# Shaping an antibody Fv against an ORF6N domain-containing protein

The target, an ORF6N domain-containing protein from Enterobacterales (possibly one domain of it): MPVLEWLGVRVVTTETLARGYGTETIRIRQNHHENKVRFVEGKHFFKVIGDELKNLRVALNYSQNPVSPKARSLILWTERGAARHAKMLETDQ

The starting antibody Fv: VH: QVQLVQSGAEVKKPGASVKVSCKASGYTFTDHYMHWVRQAPGQRLEWMGDIDPDDGVIGYNQKFKGRVTITRDTSASTAYMELSSLRSEDTAVYYCARGDNVYFYSWGQGTLVTVSS VL: DIVMTQSPLSLPVTPGEPASISCRSRQSDPYDDPFATYAWYLQKPGQSPQLLIYKLSNRFSGVPDRFSGSGSGTDFTLKISRVEAEDVGVYYCFQSDNDTLTFGGGTKLEIK

Folding the sequences together gives this model.
Amino acid sequence: MPVLEWLGVRVVTTETLARGYGTETIRIRQNHHENKVRFVEGKHFFKVIGDELKNLRVALNYSQNPVSPKARSLILWTERGAARHAKMLETDQ
Amino acid sequence: QVQLVQSGAEVKKPGASVKVSCKASGYTFTDHYMHWVRQAPGQRLEWMGDIDPDDGVIGYNQKFKGRVTITRDTSASTAYMELSSLRSEDTAVYYCARGDNVYFYSWGQGTLVTVSS
Amino acid sequence: DIVMTQSPLSLPVTPGEPASISCRSRQSDPYDDPFATYAWYLQKPGQSPQLLIYKLSNRFSGVPDRFSGSGSGTDFTLKISRVEAEDVGVYYCFQSDNDTLTFGGGTKLEIK
């Protein structure tokens, strides 16, 4: 199965992360927003915008992570970021 | 050397439509987004929408819901913005701007559209 | 929707002195764009706008290094270390989210 990478790091979209945890994307976005200091760019996630996002779309489709052609930014979660979300969502019960 | 040359000023009555053109030169037209931004007298800049000339994908500001139409003609390196059902509050300078899907790197000279009864 | 509030609205400055312009972003739904991106534009008298700062703090090509941008959370600032006469005009902060692009109300910088 093709893997999405960014800067040599395996990453997933918010949609894929939500599906993997059986939750809605809004829950992932809420958790990130409420706990901003616990999520570090470059470690837990990357933000891709502008021409970099446009250039990434081929890889996104190939890895089965399609993103709207109208999207202006994309958050890509690393394994560390994904694990942090899972831990926090468990304690929410 | 990048140039965006817009069509001339227009005077319109309420209820009419206006179509502003933006002819691009000095770069490959399909490589960059084209945005439309307006500025009413004494007011802030207001983004209206954009188009990726490569694939024709369009984003609109919901404020203009159904009144704005953005198109392009790649053979003429020209983008167009049409605003229908004009009202007096649509009196503004209308700019085209070249950029990526976020930032505006170069701007046309602006087109004054005056809507008066 | 995004509301962008700039201060001050008018900024008279003596040439050679520093200037600082603030912008605050408010979102009606704070979860729609977990990371907004920010810019500053300048509109000199009688001219089209021009990009000064993108991605919060990066100077666009040809912009003098006396201009700098910074910010934290929803508050961000444009600083001019030493104002020159050519810097007069209206400065607009700018934010992108996934759906729309929004400008602030503007700050008119004037020489006093």

The site includes the target's helical residues R29, H32 and H33, strand residues K47, I49 and S73, and a loop from P69 to R72. Binder residues are labelled heavy or light and numbered sequentially along each chain. All structures and binding effects here come from computation rather than measurement. Each candidate is made from, and compared with, the template, the best design so far.

## Around the target's R72 loop

Candidate 1 changes heavy Y to W at position 33 and light N to D at position 98, for a predicted loss. Light D98 keeps a hydrogen bond to the target's R72 backbone but loses the asparagine's bonds to S73, perhaps because carboxylate lacks a hydrogen donor. Either ring at heavy 33 only grazes the target.

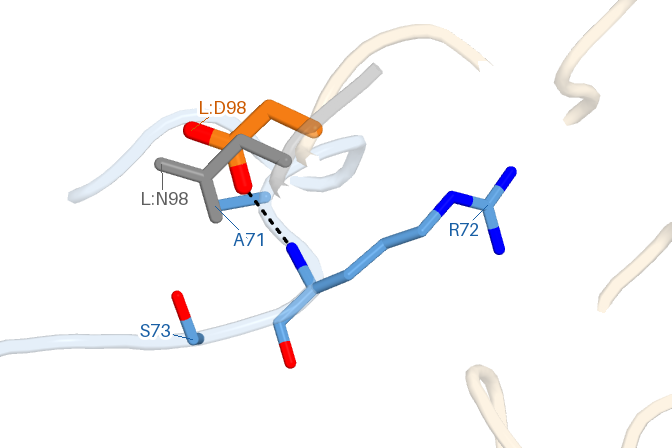
Light N to D at position 98, old side chain gray and new orange, with target A71, R72 and S73 in blue. Throughout, dashed lines are the polar contacts of just the one model drawn; the text counts only contacts that most of the models share.

Candidate 2, heavy Y to E at position 33 with light N to F at position 98, is predicted to impair binding severely. No reliable complex emerges, though phenylalanine plainly cannot reproduce the amide's hydrogen bonds.

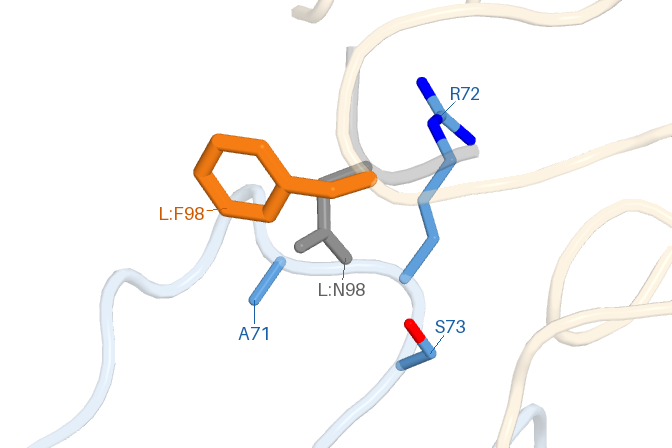
Light N to F at position 98, overlaid on the template's pose near target A71, R72 and S73.

Candidate 3 pairs heavy N to S at position 101 with light D to E at position 33. A predicted gain makes it the template. Light E33 forms a salt bridge with target K36, plausibly through its extra reach. Heavy S101 retains the backbone hydrogen bond to target R72, while giving up packing there and a bond to A71.

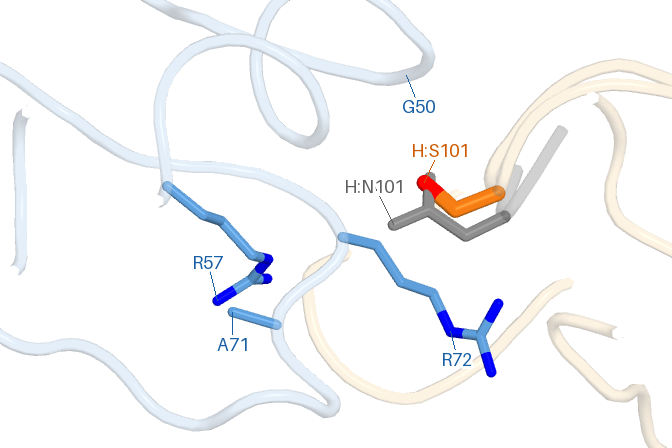
Heavy N to S at position 101, with target G50, R57, A71 and R72.

Candidate 4 changes heavy V to E at position 102 and light D to S at position 99, giving a large predicted loss. The binder cannot be placed confidently. Both original residues make only marginal contact, but a charge near target I49 may be costly to bury.

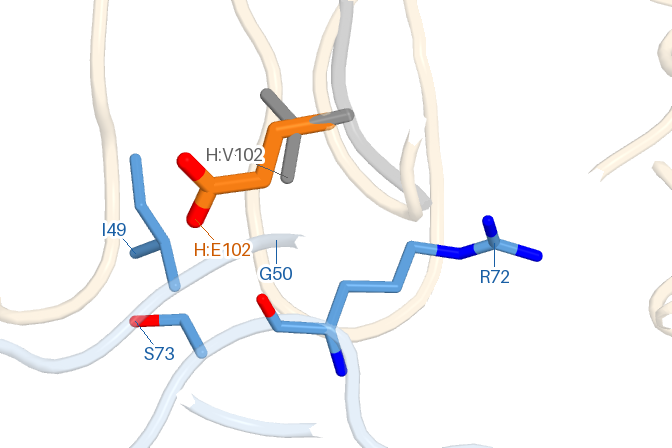
Heavy V to E at position 102, overlaid on the template's pose near target I49, G50, R72 and S73.

## Along the target's strands and adjoining loops

Candidate 5, heavy Y to N at position 103 with light P to S at position 34, is predicted to impair binding. Heavy N103 gives up the ring's packing against target I49, and light S34 loses packing against target H32 and a backbone hydrogen bond to K47. Either polar replacement could be responsible.

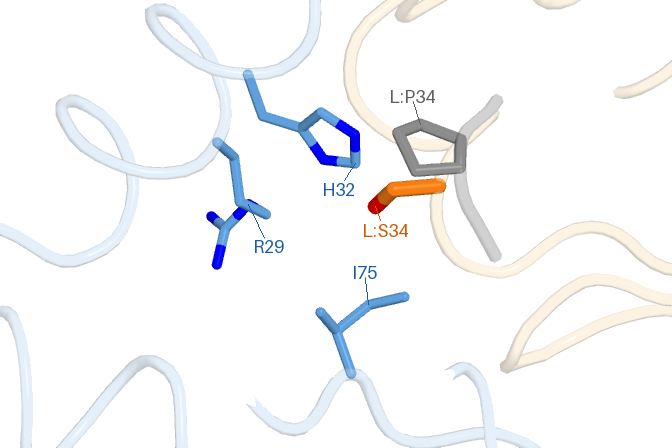
Light P to S at position 34, with target R29, H32 and I75.

Candidate 6 changes heavy D to E at position 100 and light D to S at position 99. It is predicted to improve binding and becomes the template. Heavy E100 still bonds to the backbone of target D51, and light S99 remains peripheral. Heavy V102 and light L101 now rest against target R72, and light Y31 gains a backbone bond to target R29, so the benefit may be indirect. The shared serine also makes heavy E102 the likelier culprit in candidate 4.

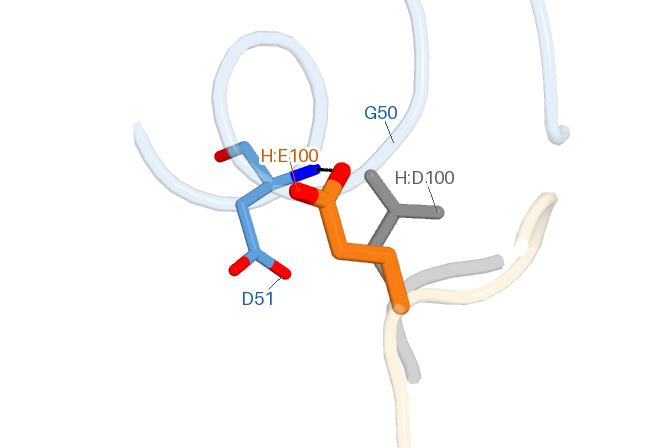
Heavy D to E at position 100, beside target G50 and D51.

Candidate 7 combines light F to Q at position 35 with light A to E at position 36, for a predicted loss. Light Q35 abandons the phenylalanine's contacts along target S73 to I75. Light E36 loses a backbone bond to target K47 and approaches target E41, where repulsion is likely.

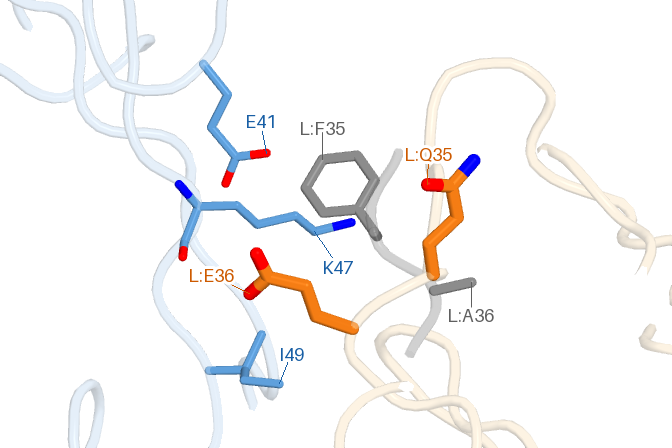
Light F to Q at position 35 and A to E at position 36, with the template overlaid on the new pose near target E41, K47 and I49.

Candidate 8 changes heavy D to R at position 52, heavy V to E at position 57, light F to Q at position 35 and light N to Q at position 98. The predicted loss is large. Heavy R52 trades a salt bridge with target K54 for proximity to positively charged target R57, and light Q35 packs less extensively than phenylalanine. These costs may outweigh heavy E57's new bridge to target K70 and the hydrogen bonds light Q98 preserves.

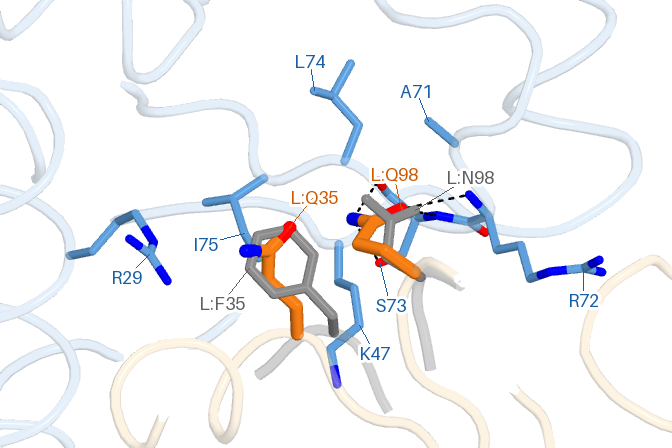
Light F to Q at position 35 and N to Q at position 98, with target R29, K47 and A71 to I75.

Candidate 9, light D to H at position 32 with light N to A at position 98, is predicted to impair binding sharply. Its placement is uncertain, but the mutations remove both the acid paired with target R29 and the amide bonded to the backbone of target R72 and S73.

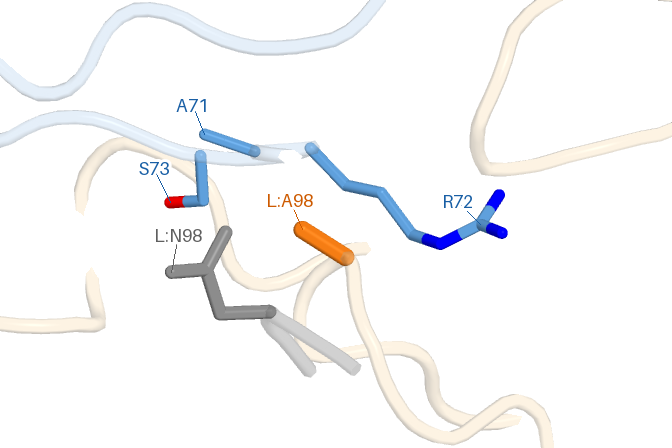
Light N to A at position 98, overlaid on the template's pose near target A71, R72 and S73.

Candidate 10 changes heavy T to I at position 30, heavy I to V at position 58, heavy V to M at position 102 and light T to S at position 37. A large predicted loss follows, with no dependable structure to explain it. Heavy V102 and light T37 both lie against target I49 in the template, so disturbed packing is one possibility.

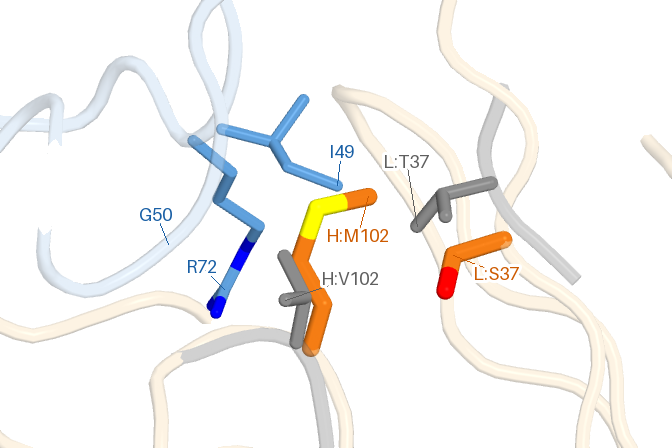
Heavy V to M at position 102 and light T to S at position 37, with target I49, G50 and R72.

Candidate 11 pairs light D to L at position 32 with light T to M at position 37, for a large predicted loss. Leucine cannot keep the salt bridge to target R29. Light M37 still meets target I49, but heavy Y103 no longer does, suggesting that the longer side chain crowds this shared patch.

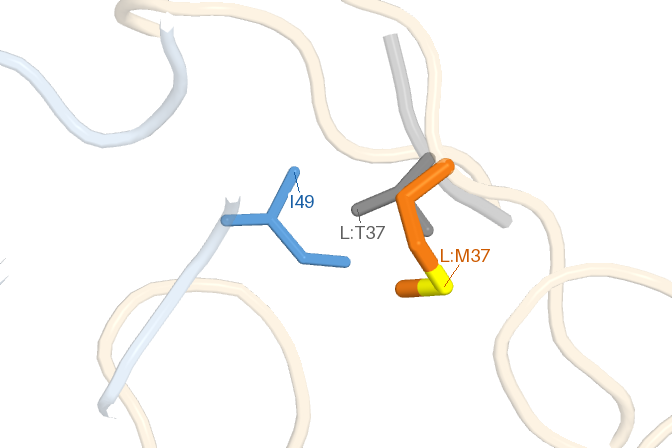
Light T to M at position 37, beside target I49.

Candidate 12, heavy D to G at position 50 with light S to A at position 99, is predicted to impair binding greatly. No convincing arrangement is found. Removing heavy D50's salt bridge to target R72 is the likelier cause, since light S99 only brushes that arginine.

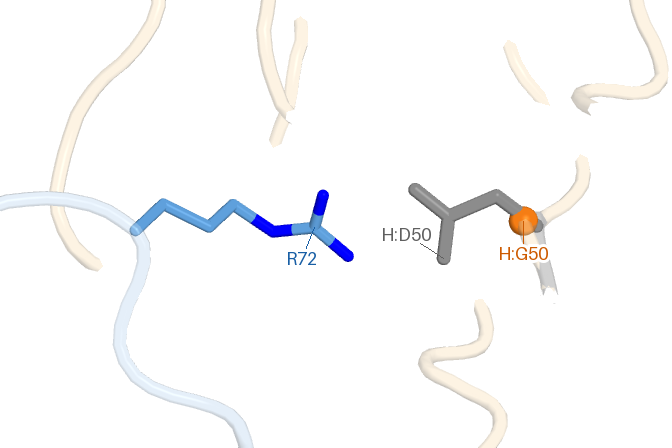
Heavy D to G at position 50, overlaid on the template's pose near target R72.

## The helical surfaces around target R29 and D51

Candidate 13 changes heavy E back to D at position 100, light Y to L at position 31, light P to L at position 34 and light F to D at position 35. It brings a predicted gain and becomes the template.

Light L31 retains the tyrosine's contacts with target R29, Q30 and H33, while light L34 extends its packing from target H32 to R29 and H33. Light D35 gives up aromatic packing, keeps its backbone bond to target S73 and takes over the R29 salt bridge from light D32. Heavy D100 regains contact with target G50. Leucines against the helix, with an acid for its arginine, seem to suit this surface, although no single mutation can be credited.

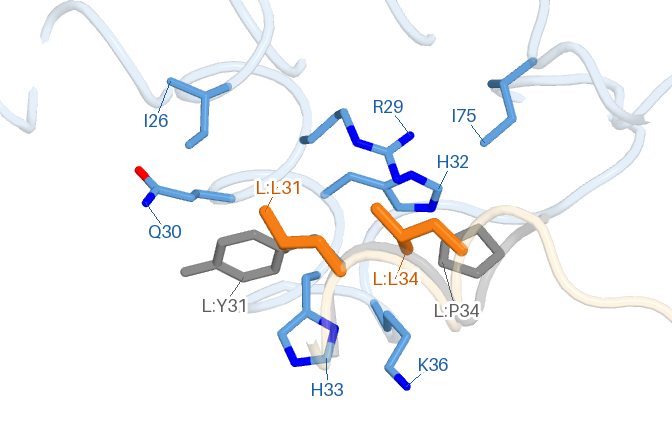
Light Y to L at position 31 and P to L at position 34, with target residues including R29, Q30, H32 and H33.

Candidate 14 combines heavy D to R at position 100 with heavy Y to N at position 103, giving a large predicted loss. Heavy R100 replaces a like-charge pairing with a salt bridge to target D51, but heavy N103 leaves target I49. An attractive new charge pair does not guarantee a better interface.

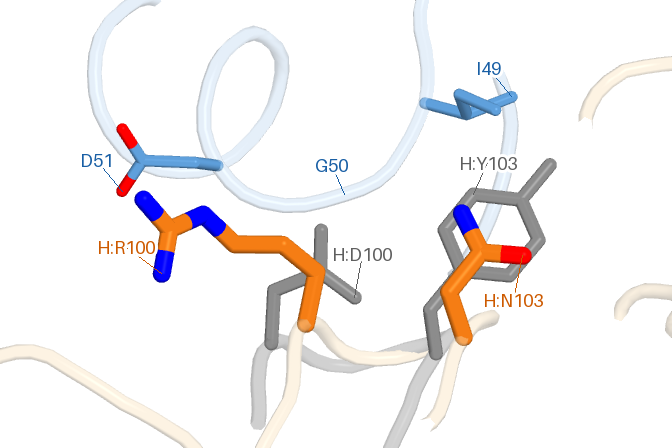
Heavy D to R at position 100 and Y to N at position 103, with target I49, G50 and D51.

Candidate 15, heavy Y to A at position 103 with light P to Q at position 30, is predicted to impair binding severely. Light position 30 only skims target H33 with either residue. Heavy A103 loses contact with target I49, and backbone bonds to target R72 and S73 disappear elsewhere, suggesting that the tyrosine helps seat the binder.

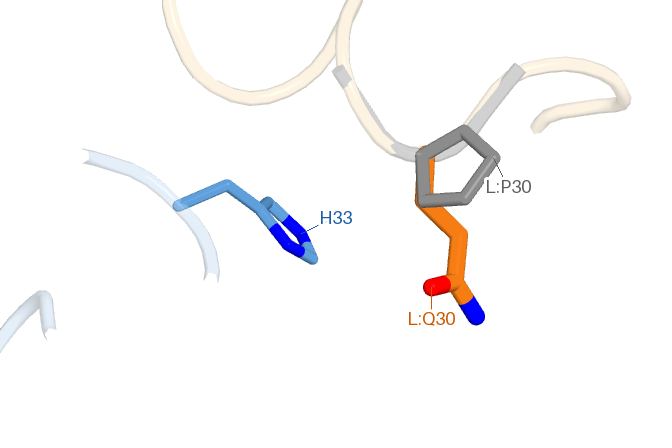
Light P to Q at position 30, beside target H33.

Candidate 16 changes heavy D to G at position 52 and light S to V at position 99. Predicted binding is essentially unchanged, and the template stays. Light V99 makes no steady contact, and heavy G52 loses the salt bridge to target K54. Heavy D31 and P53 pick up contacts with that lysine, which may compensate.

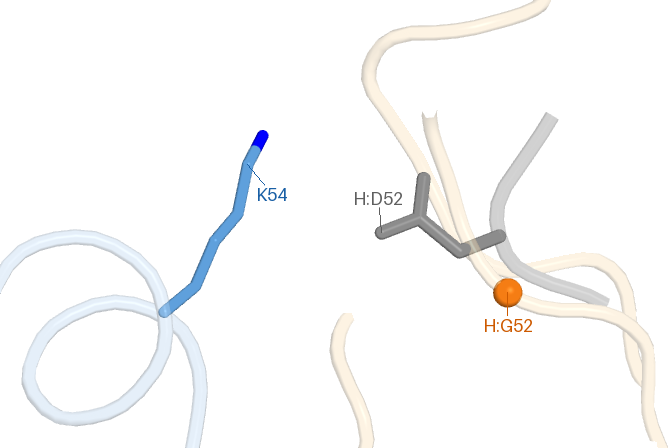
Heavy D to G at position 52, beside target K54.

Candidate 17 changes heavy V to I at position 102, light L to F at position 31, light D to P at position 35 and light S to V at position 99, for a large predicted loss. Without a reliable complex, the cause remains open. Light P35 is a suspect, since it cannot pair with target R29 and constrains a backbone that bonded to target S73.

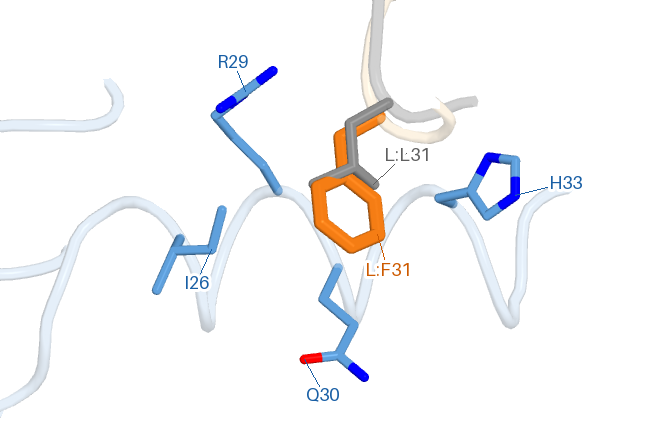
Light L to F at position 31, with target I26, R29, Q30 and H33.

## The whole interface

Candidate 13 is the best design, with a large predicted gain over the start. It carries forward heavy S101 and light L31, E33, L34, D35 and S99.

Its sequence: VH: QVQLVQSGAEVKKPGASVKVSCKASGYTFTDHYMHWVRQAPGQRLEWMGDIDPDDGVIGYNQKFKGRVTITRDTSASTAYMELSSLRSEDTAVYYCARGDSVYFYSWGQGTLVTVSS VL: DIVMTQSPLSLPVTPGEPASISCRSRQSDPLDELDATYAWYLQKPGQSPQLLIYKLSNRFSGVPDRFSGSGSGTDFTLKISRVEAEDVGVYYCFQSDNSTLTFGGGTKLEIK

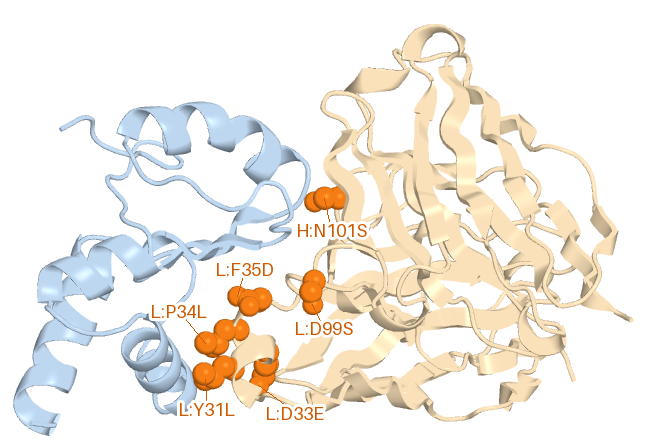
The final complex, target pale blue and binder pale orange, with side chains that differ from the start as orange spheres.

The predictions favor acids facing the target's basic residues: heavy D50 for R72, light E33 for K36 and light D35 for R29. They favor leucines at light 31 and 34 against the helix, and an aromatic heavy Y103 with a compact light T37 against target I49. Around target R72 and S73, they favor the amide of light N98 and the backbone bond of heavy S101, with packing from heavy W47 and light L101. Heavy D52's bridge to target K54 appears more dispensable.

Because the mutations come in groups, the cautions are inferences. The predictions disfavor shrinking heavy Y103, replacing heavy D50, heavy V102 or light N98, leaving target R29 without an acidic partner, and introducing like charges beside target E41 or R57.